# Side-chain substitutions in a minibinder for a DUF3850 protein

The target is a bacterial DUF3850 domain-containing protein.

Target sequence: MARHELKILPQYFDAQLSGAKPFEVRCFDRDYQVGDEILLREIHPPYNVARPGAYTGRTILLIITYLLSGHDFEGIATGYVVLGTKFIAEAVSPNETKN

Starting binder sequence: GPLDFWLKLSEEEKREYFRNFVAQARKEGFKNLEDAFDDLIDVLKQDLINMSKEERKEFRRQKKEMKKAYKEFLKELEKEEQ

Predicted complex (target, then binder):
Amino acid sequence: MARHELKILPQYFDAQLSGAKPFEVRCFDRDYQVGDEILLREIHPPYNVARPGAYTGRTILLIITYLLSGHDFEGIATGYVVLGTKFIAEAVSPNETKN
Amino acid sequence: GPLDFWLKLSEEEKREYFRNFVAQARKEGFKNLEDAFDDLIDVLKQDLINMSKEERKEFRRQKKEMKKAYKEFLKELEKEEQ
């Protein structure tokens, strides 16, 4: 079992947190497996000119429950994977700067 | 386009953006600052899944232009830090 750290934009972080988006679509650039953990780390977006890409301090821990690869499923681009996810936990840093 | 936020900045503001970006990339521990650029800018692909084919082509074109400017900035930064 591995843990994968992935960056996420705030609106998709909120969608994961609310349960509206219980999946991630990512480049298949690492060996994702069912049962692996995903640590989603929220960043300030690239267009935040003062702090582009800085971590906000919010994170979500997920477990991969399902995997659909573009290598195995027509309709998903080659080199990409859809990861079905289950929410486990959220954490927020006490010193997080609000914007 | 998706990178208009940067392309519309003055030259002074563009350099300040890259300074801020490099500071964040170094805090994150990137060994290669060009890889850091791709890592951050490609996060915007999360928004592109609902964009037209034309908008995706424009993102690729704008990224290429921005990356060229970033490489120039990195060369200047290297001199200053020598």

All structures and outcomes here come from computational prediction, with no binding measured.

## Design 1: Y17F

Binder Y17, on helix 2, hydrogen-bonds to the backbone of target P46 and packs against target V49 and P52. The calculation disfavors phenylalanine here, so the starting design remains the reference. F17 keeps the packing but has no hydroxyl for the hydrogen bond, which probably helps hold this target loop against the binder.

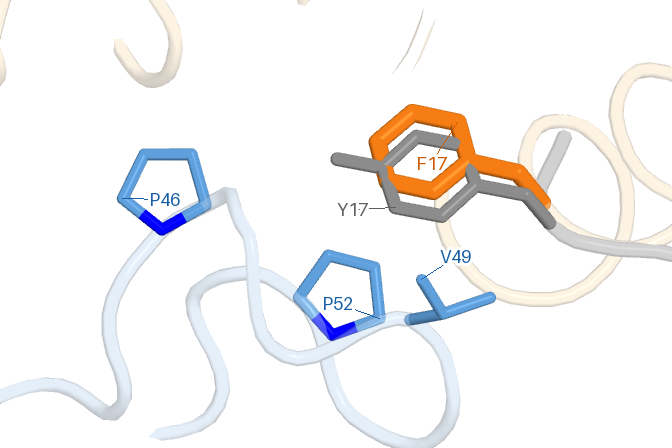
Y17F beside target P46, V49 and P52, with the old side chain in gray, the new one in orange and target residues in blue. The close-ups each come from a single predicted structure, whose polar contacts are dashed; the discussion ignores those that don't recur across predictions.

## Design 2: D47I

On helix 3, binder D47 hydrogen-bonds to target Q11 and Y12. Isoleucine is strongly disfavored by the calculation. It only grazes target L9 and Y12, apparently giving up the polar bonds for little packing in return.

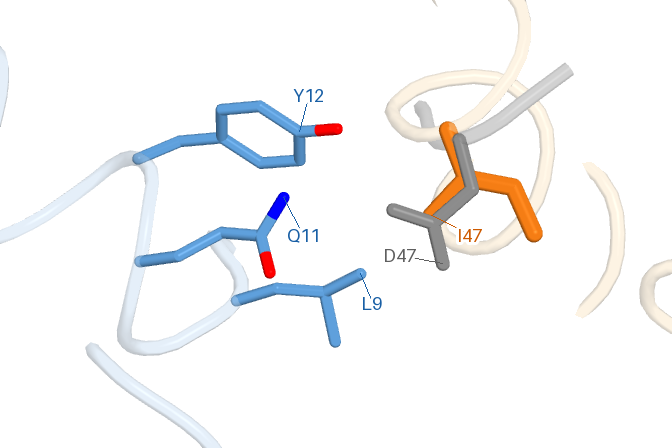
D47I with target L9, Q11 and Y12.

## Design 3: N20V/E28Q

Both positions lie on binder helix 2. N20 hydrogen-bonds to the backbone of target V49 and touches target A50, while E28 forms a salt bridge with target K7 and both bonds to and packs against target Y55.

The calculation favors this pair, which becomes the reference. V20 rests on target P52. Q28 hydrogen-bonds to target K7 and the G53 backbone, and still packs against Y55. Valine suits a nonpolar proline ring, and an amide, unlike a carboxylate, can donate hydrogen bonds as well as accept them. Either substitution, or both, could explain the gain.

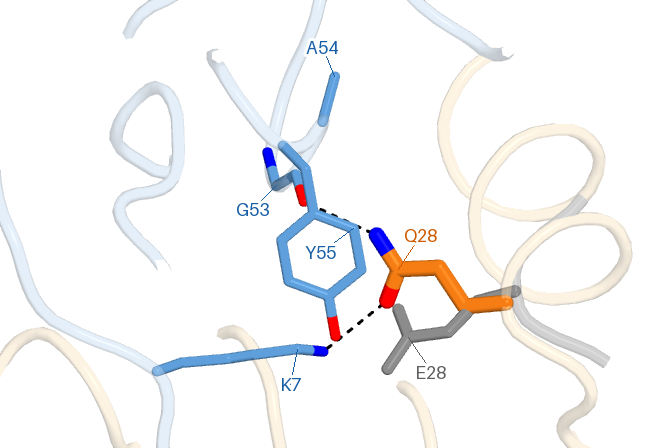
E28Q among target K7, G53, A54 and Y55.

## Design 4: D39R

Binder D39, on helix 3, forms a salt bridge with target K7. Reversing its charge is heavily disfavored, and the model cannot place the binder with confidence. Repulsion between arginine and the lysine is a likely cause, though there are no reliable contacts to inspect.

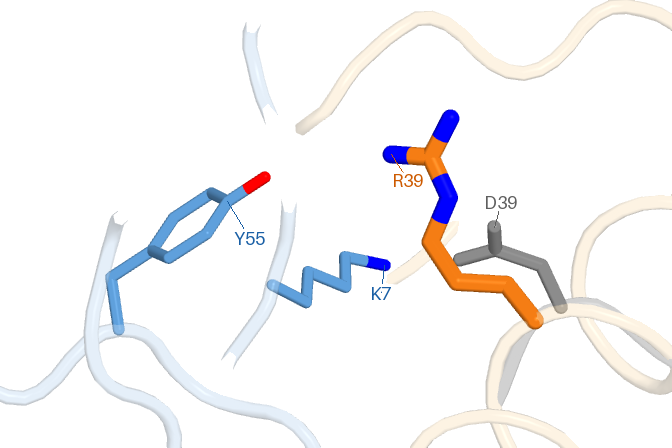
D39R, overlaid on the earlier design's pose, near target K7 and Y55.

## Design 5: D47L

In the current reference, binder D47 hydrogen-bonds to target Y12 and packs against it. Leucine is disfavored by the calculation. It packs against target L9 and Y12, but as with isoleucine, nonpolar contact seems a poor replacement for hydrogen bonding.

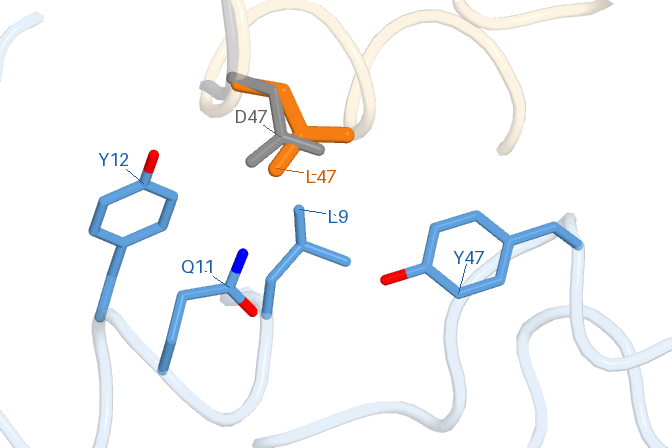
D47L with target L9, Q11, Y12 and Y47.

## Design 6: Q24L/D47M

Binder Q24, on helix 2, lies against target A54, and binder D47 bonds to target Y12. The calculation strongly disfavors the combination. L24 spreads across target R51, P52 and A54, while M47 touches target L9 and Y47 and leaves Y12. Losing the aspartate again is a plausible cause, but the effect of Q24L cannot be separated out.

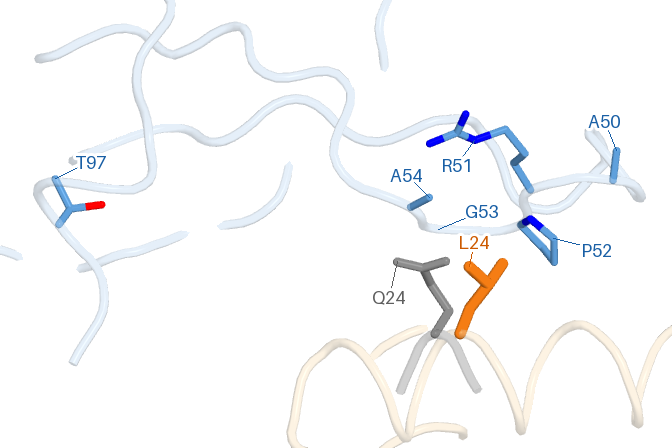
Q24L beside target A50, R51, P52, G53 and A54.

## Design 7: V20L/Q46I

Binder V20 rests on target P52. Binder Q46, on helix 3, hydrogen-bonds to the backbone of target K7 and L9, packs against target I8, L9 and Y12, and bonds to Y12 through its own backbone.

This design is disfavored. L20 moves to target A50, and I46 packs against target Y12 and R26 without those hydrogen bonds. Isoleucine cannot satisfy backbone polar groups as an amide does, which may be the cost, although the two substitutions are assessed together here.

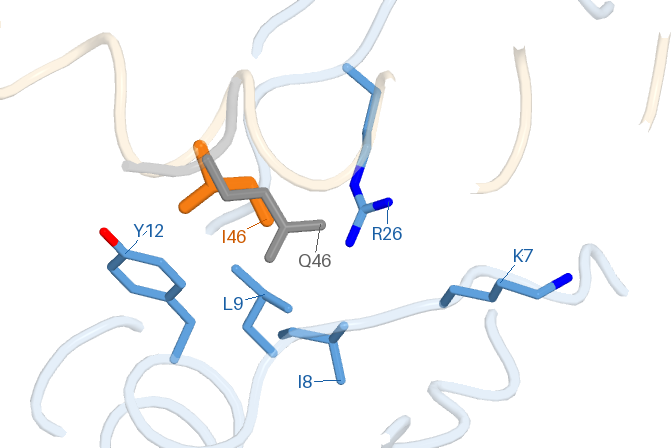
Q46I among target K7, I8, L9, Y12 and R26.

## Design 8: F5M/D39Y

Binder F5, on helix 1, packs against target P46 and Y47, and binder D39 pairs with target K7. Together, the substitutions are strongly disfavored by the calculation. M5 just brushes target Y47, and Y39 lies against K7 with no charge to offer it. Reduced packing and the missing salt bridge could both contribute.

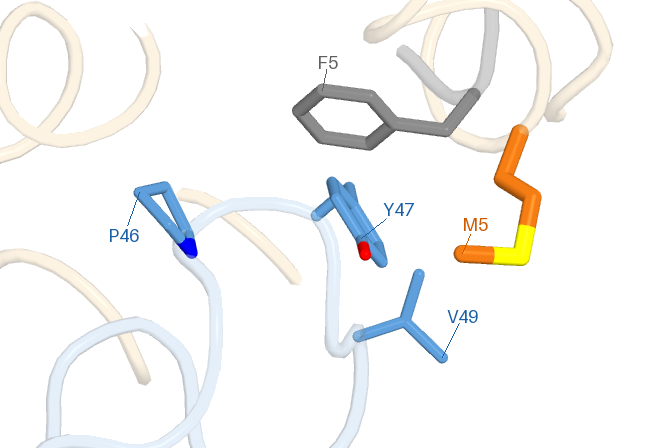
F5M near target P46, Y47 and V49.

## Design 9: F5L/L44V

Binder F5 and L44, the latter on helix 3, both pack against target P46 and Y47. The calculation disfavors the pair by a wide margin. V44 still reaches both residues, but L5 makes only glancing contact with target Y47 and V49. Shrinking both side chains probably leaves this nonpolar patch poorly covered.

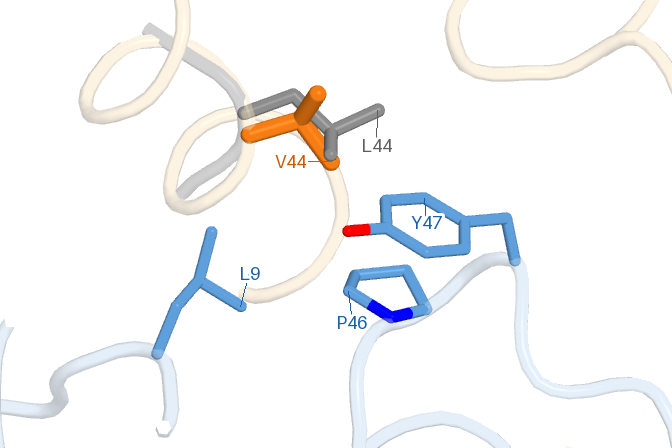
L44V with target L9, P46 and Y47.

## Design 10: F5M

This time binder F5, the ring against target P46 and Y47, is replaced alone. Methionine is disfavored, though less severely than in design 8, suggesting that D39Y adds a penalty there. M5 only skims target Y47 and V49. A flexible chain seems unable to match the broad face that phenylalanine presents to the proline and tyrosine rings.

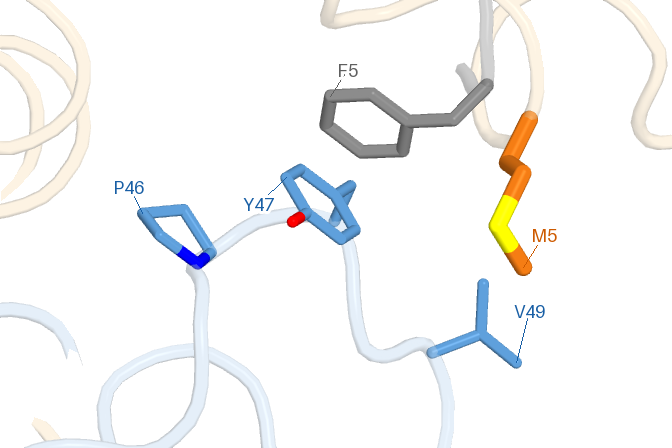
F5M beside target P46, Y47 and V49.

## Design 11: D47V

Valine replaces binder D47, the hydrogen-bond partner of target Y12. The calculation disfavors it. V47 still packs against Y12, and no other contacts change, so the missing polar interaction is the simplest explanation. That fits the larger nonpolar residues tried here too.

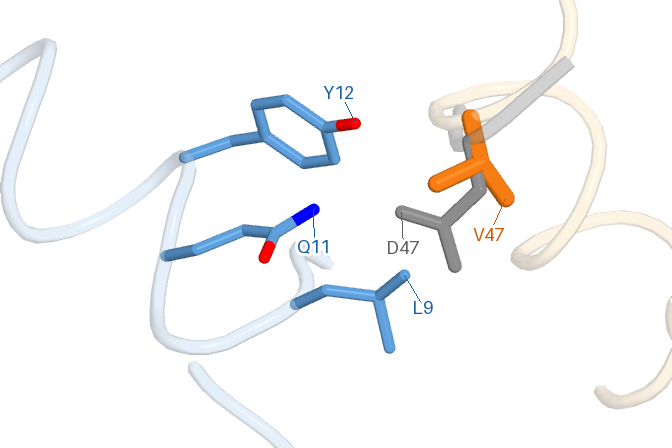
D47V with target L9, Q11 and Y12.

## Design 12: L44V

Binder L44, which covers target P46 and Y47, is now substituted by itself. Valine is disfavored by the calculation. It keeps P46 but loses Y47, suggesting that leucine's extra reach matters. The penalty is smaller than in design 9, so F5L probably contributes there.

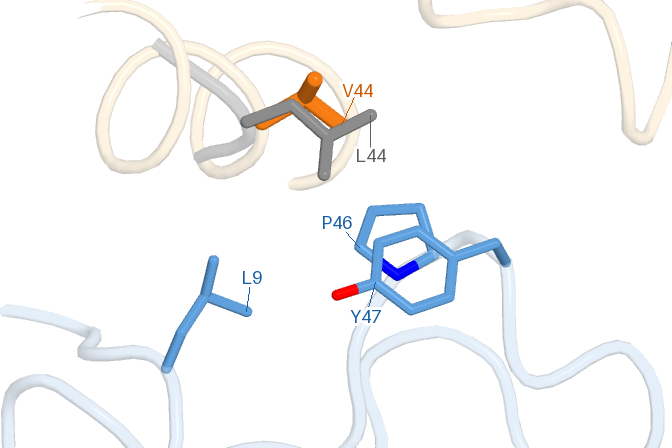
L44V near target L9, P46 and Y47.

## Design 13: Y17L/F30Q

Binder Y17 bonds to the backbone of target P46 and packs against target V49 and P52, while binder F30, in a loop, grazes target K7. This pair is heavily disfavored.

L17 retains the packing without the hydrogen bond, echoing design 1, and Q30 has no consistent target contact. Binder Q28 and D39 also lose their bonds to target K7. F30 may help position these neighbors, but its role is not isolated.

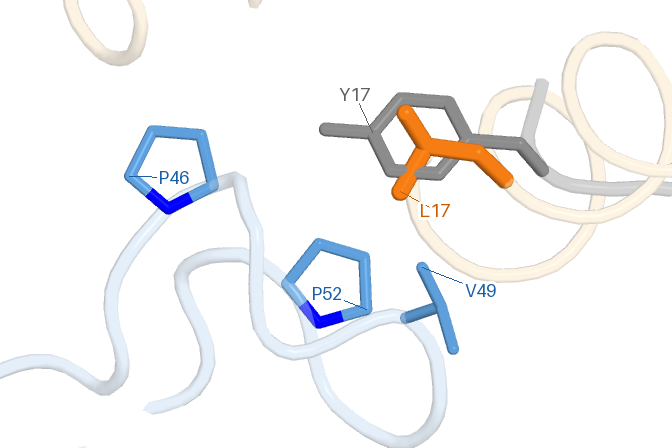
Y17L beside target P46, V49 and P52.

## Design 14: F5L/F30E

Binder F5 lies against target P46 and Y47, and binder F30 is at the fringe of target K7. The calculation strongly disfavors replacing them this way. L5 again only brushes target Y47 and V49, and E30 forms no salt bridge with K7. Binder Q28 also loses its hydrogen bonds to the target. Removing the ring at position 5 is a likely contributor, while the share due to F30E is unknown.

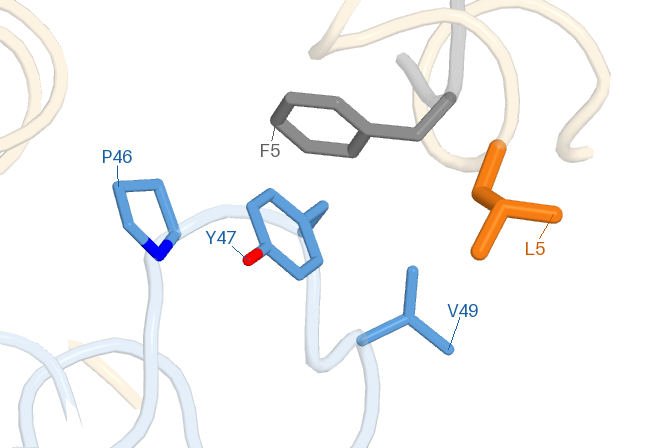
F5L with target P46, Y47 and V49.

## Design 15: V20L

Binder V20, which sits on target P52, is lengthened on its own. The calculation is essentially indifferent, and the reference keeps valine. L20 touches target A50 as well as P52, so the site appears to accommodate either size. This points to Q46I as the main liability in design 7.

Binder L40 shifts from target P46 and P52 toward K7, as it does in several disfavored designs, so that shift alone is unlikely to explain their penalties.

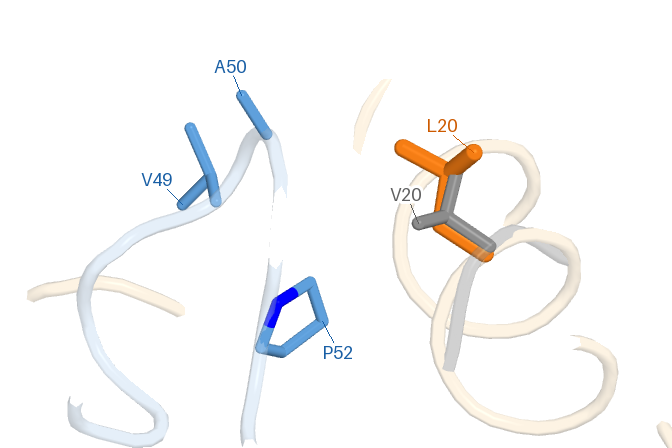
V20L among target V49, A50 and P52.

## Design 16: F21Y

Binder F21, on helix 2, makes only marginal contact with target P52. Tyrosine is favored by the calculation and becomes the reference. Y21 packs properly against P52, and aromatic rings generally pair well with proline. No hydrogen bond to the target appears, so the contacts leave the hydroxyl's role unexplained.

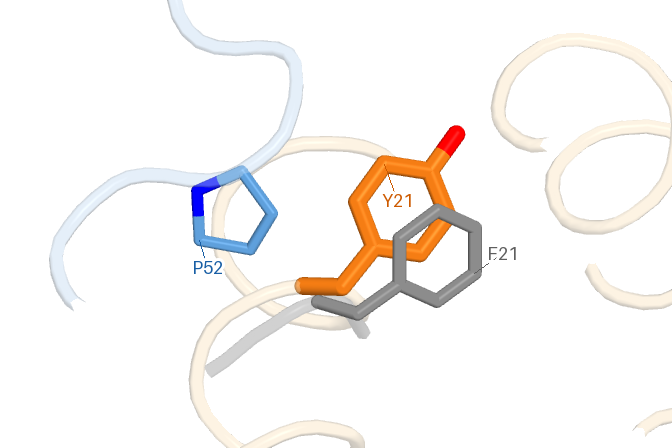
F21Y beside target P52.

## The best design and what the target prefers

Design 16 is the best overall, carrying N20V/F21Y/E28Q. It is favored over the starting design, and its interface is predicted with confidence.

Final binder sequence: GPLDFWLKLSEEEKREYFRVYVAQARKQGFKNLEDAFDDLIDVLKQDLINMSKEERKEFRRQKKEMKKAYKEFLKELEKEEQ

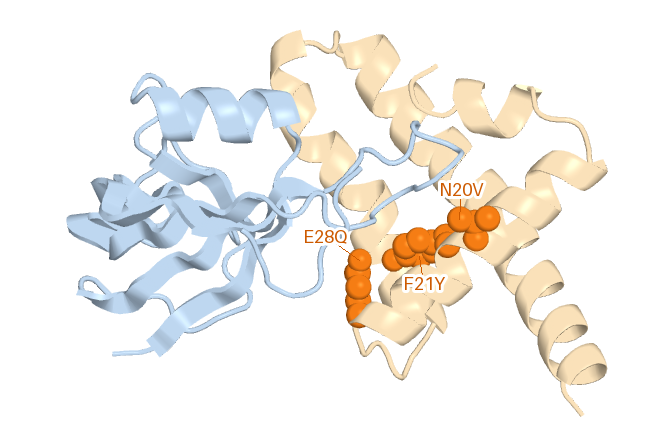
The final complex, with the target in pale blue, the binder in pale orange and side chains that differ from the start as orange spheres.

Along the target loop from P46 to Y55, the predictions favor broad, close packing. Binder F5 and L44 cover target P46 and Y47. Target P52 takes valine or leucine at binder position 20 and tyrosine at 21, while binder Y17 adds a hydroxyl that reaches the target backbone. Binder Q24, L40 and V43 also pack at the interface, but are never varied alone.

Around target K7 to Y12, the predictions favor polar partners: binder D39 for the charge on K7, Q46 for the K7 and L9 backbone, and D47 for Y12. Binder Q28 links target K7 to G53, though it is favored only as part of a pair with V20.

The modelled results argue against a positive charge at binder position 39, nonpolar residues at 47 and probably 46, loss of the hydroxyl at 17, and smaller side chains at 5 or 44.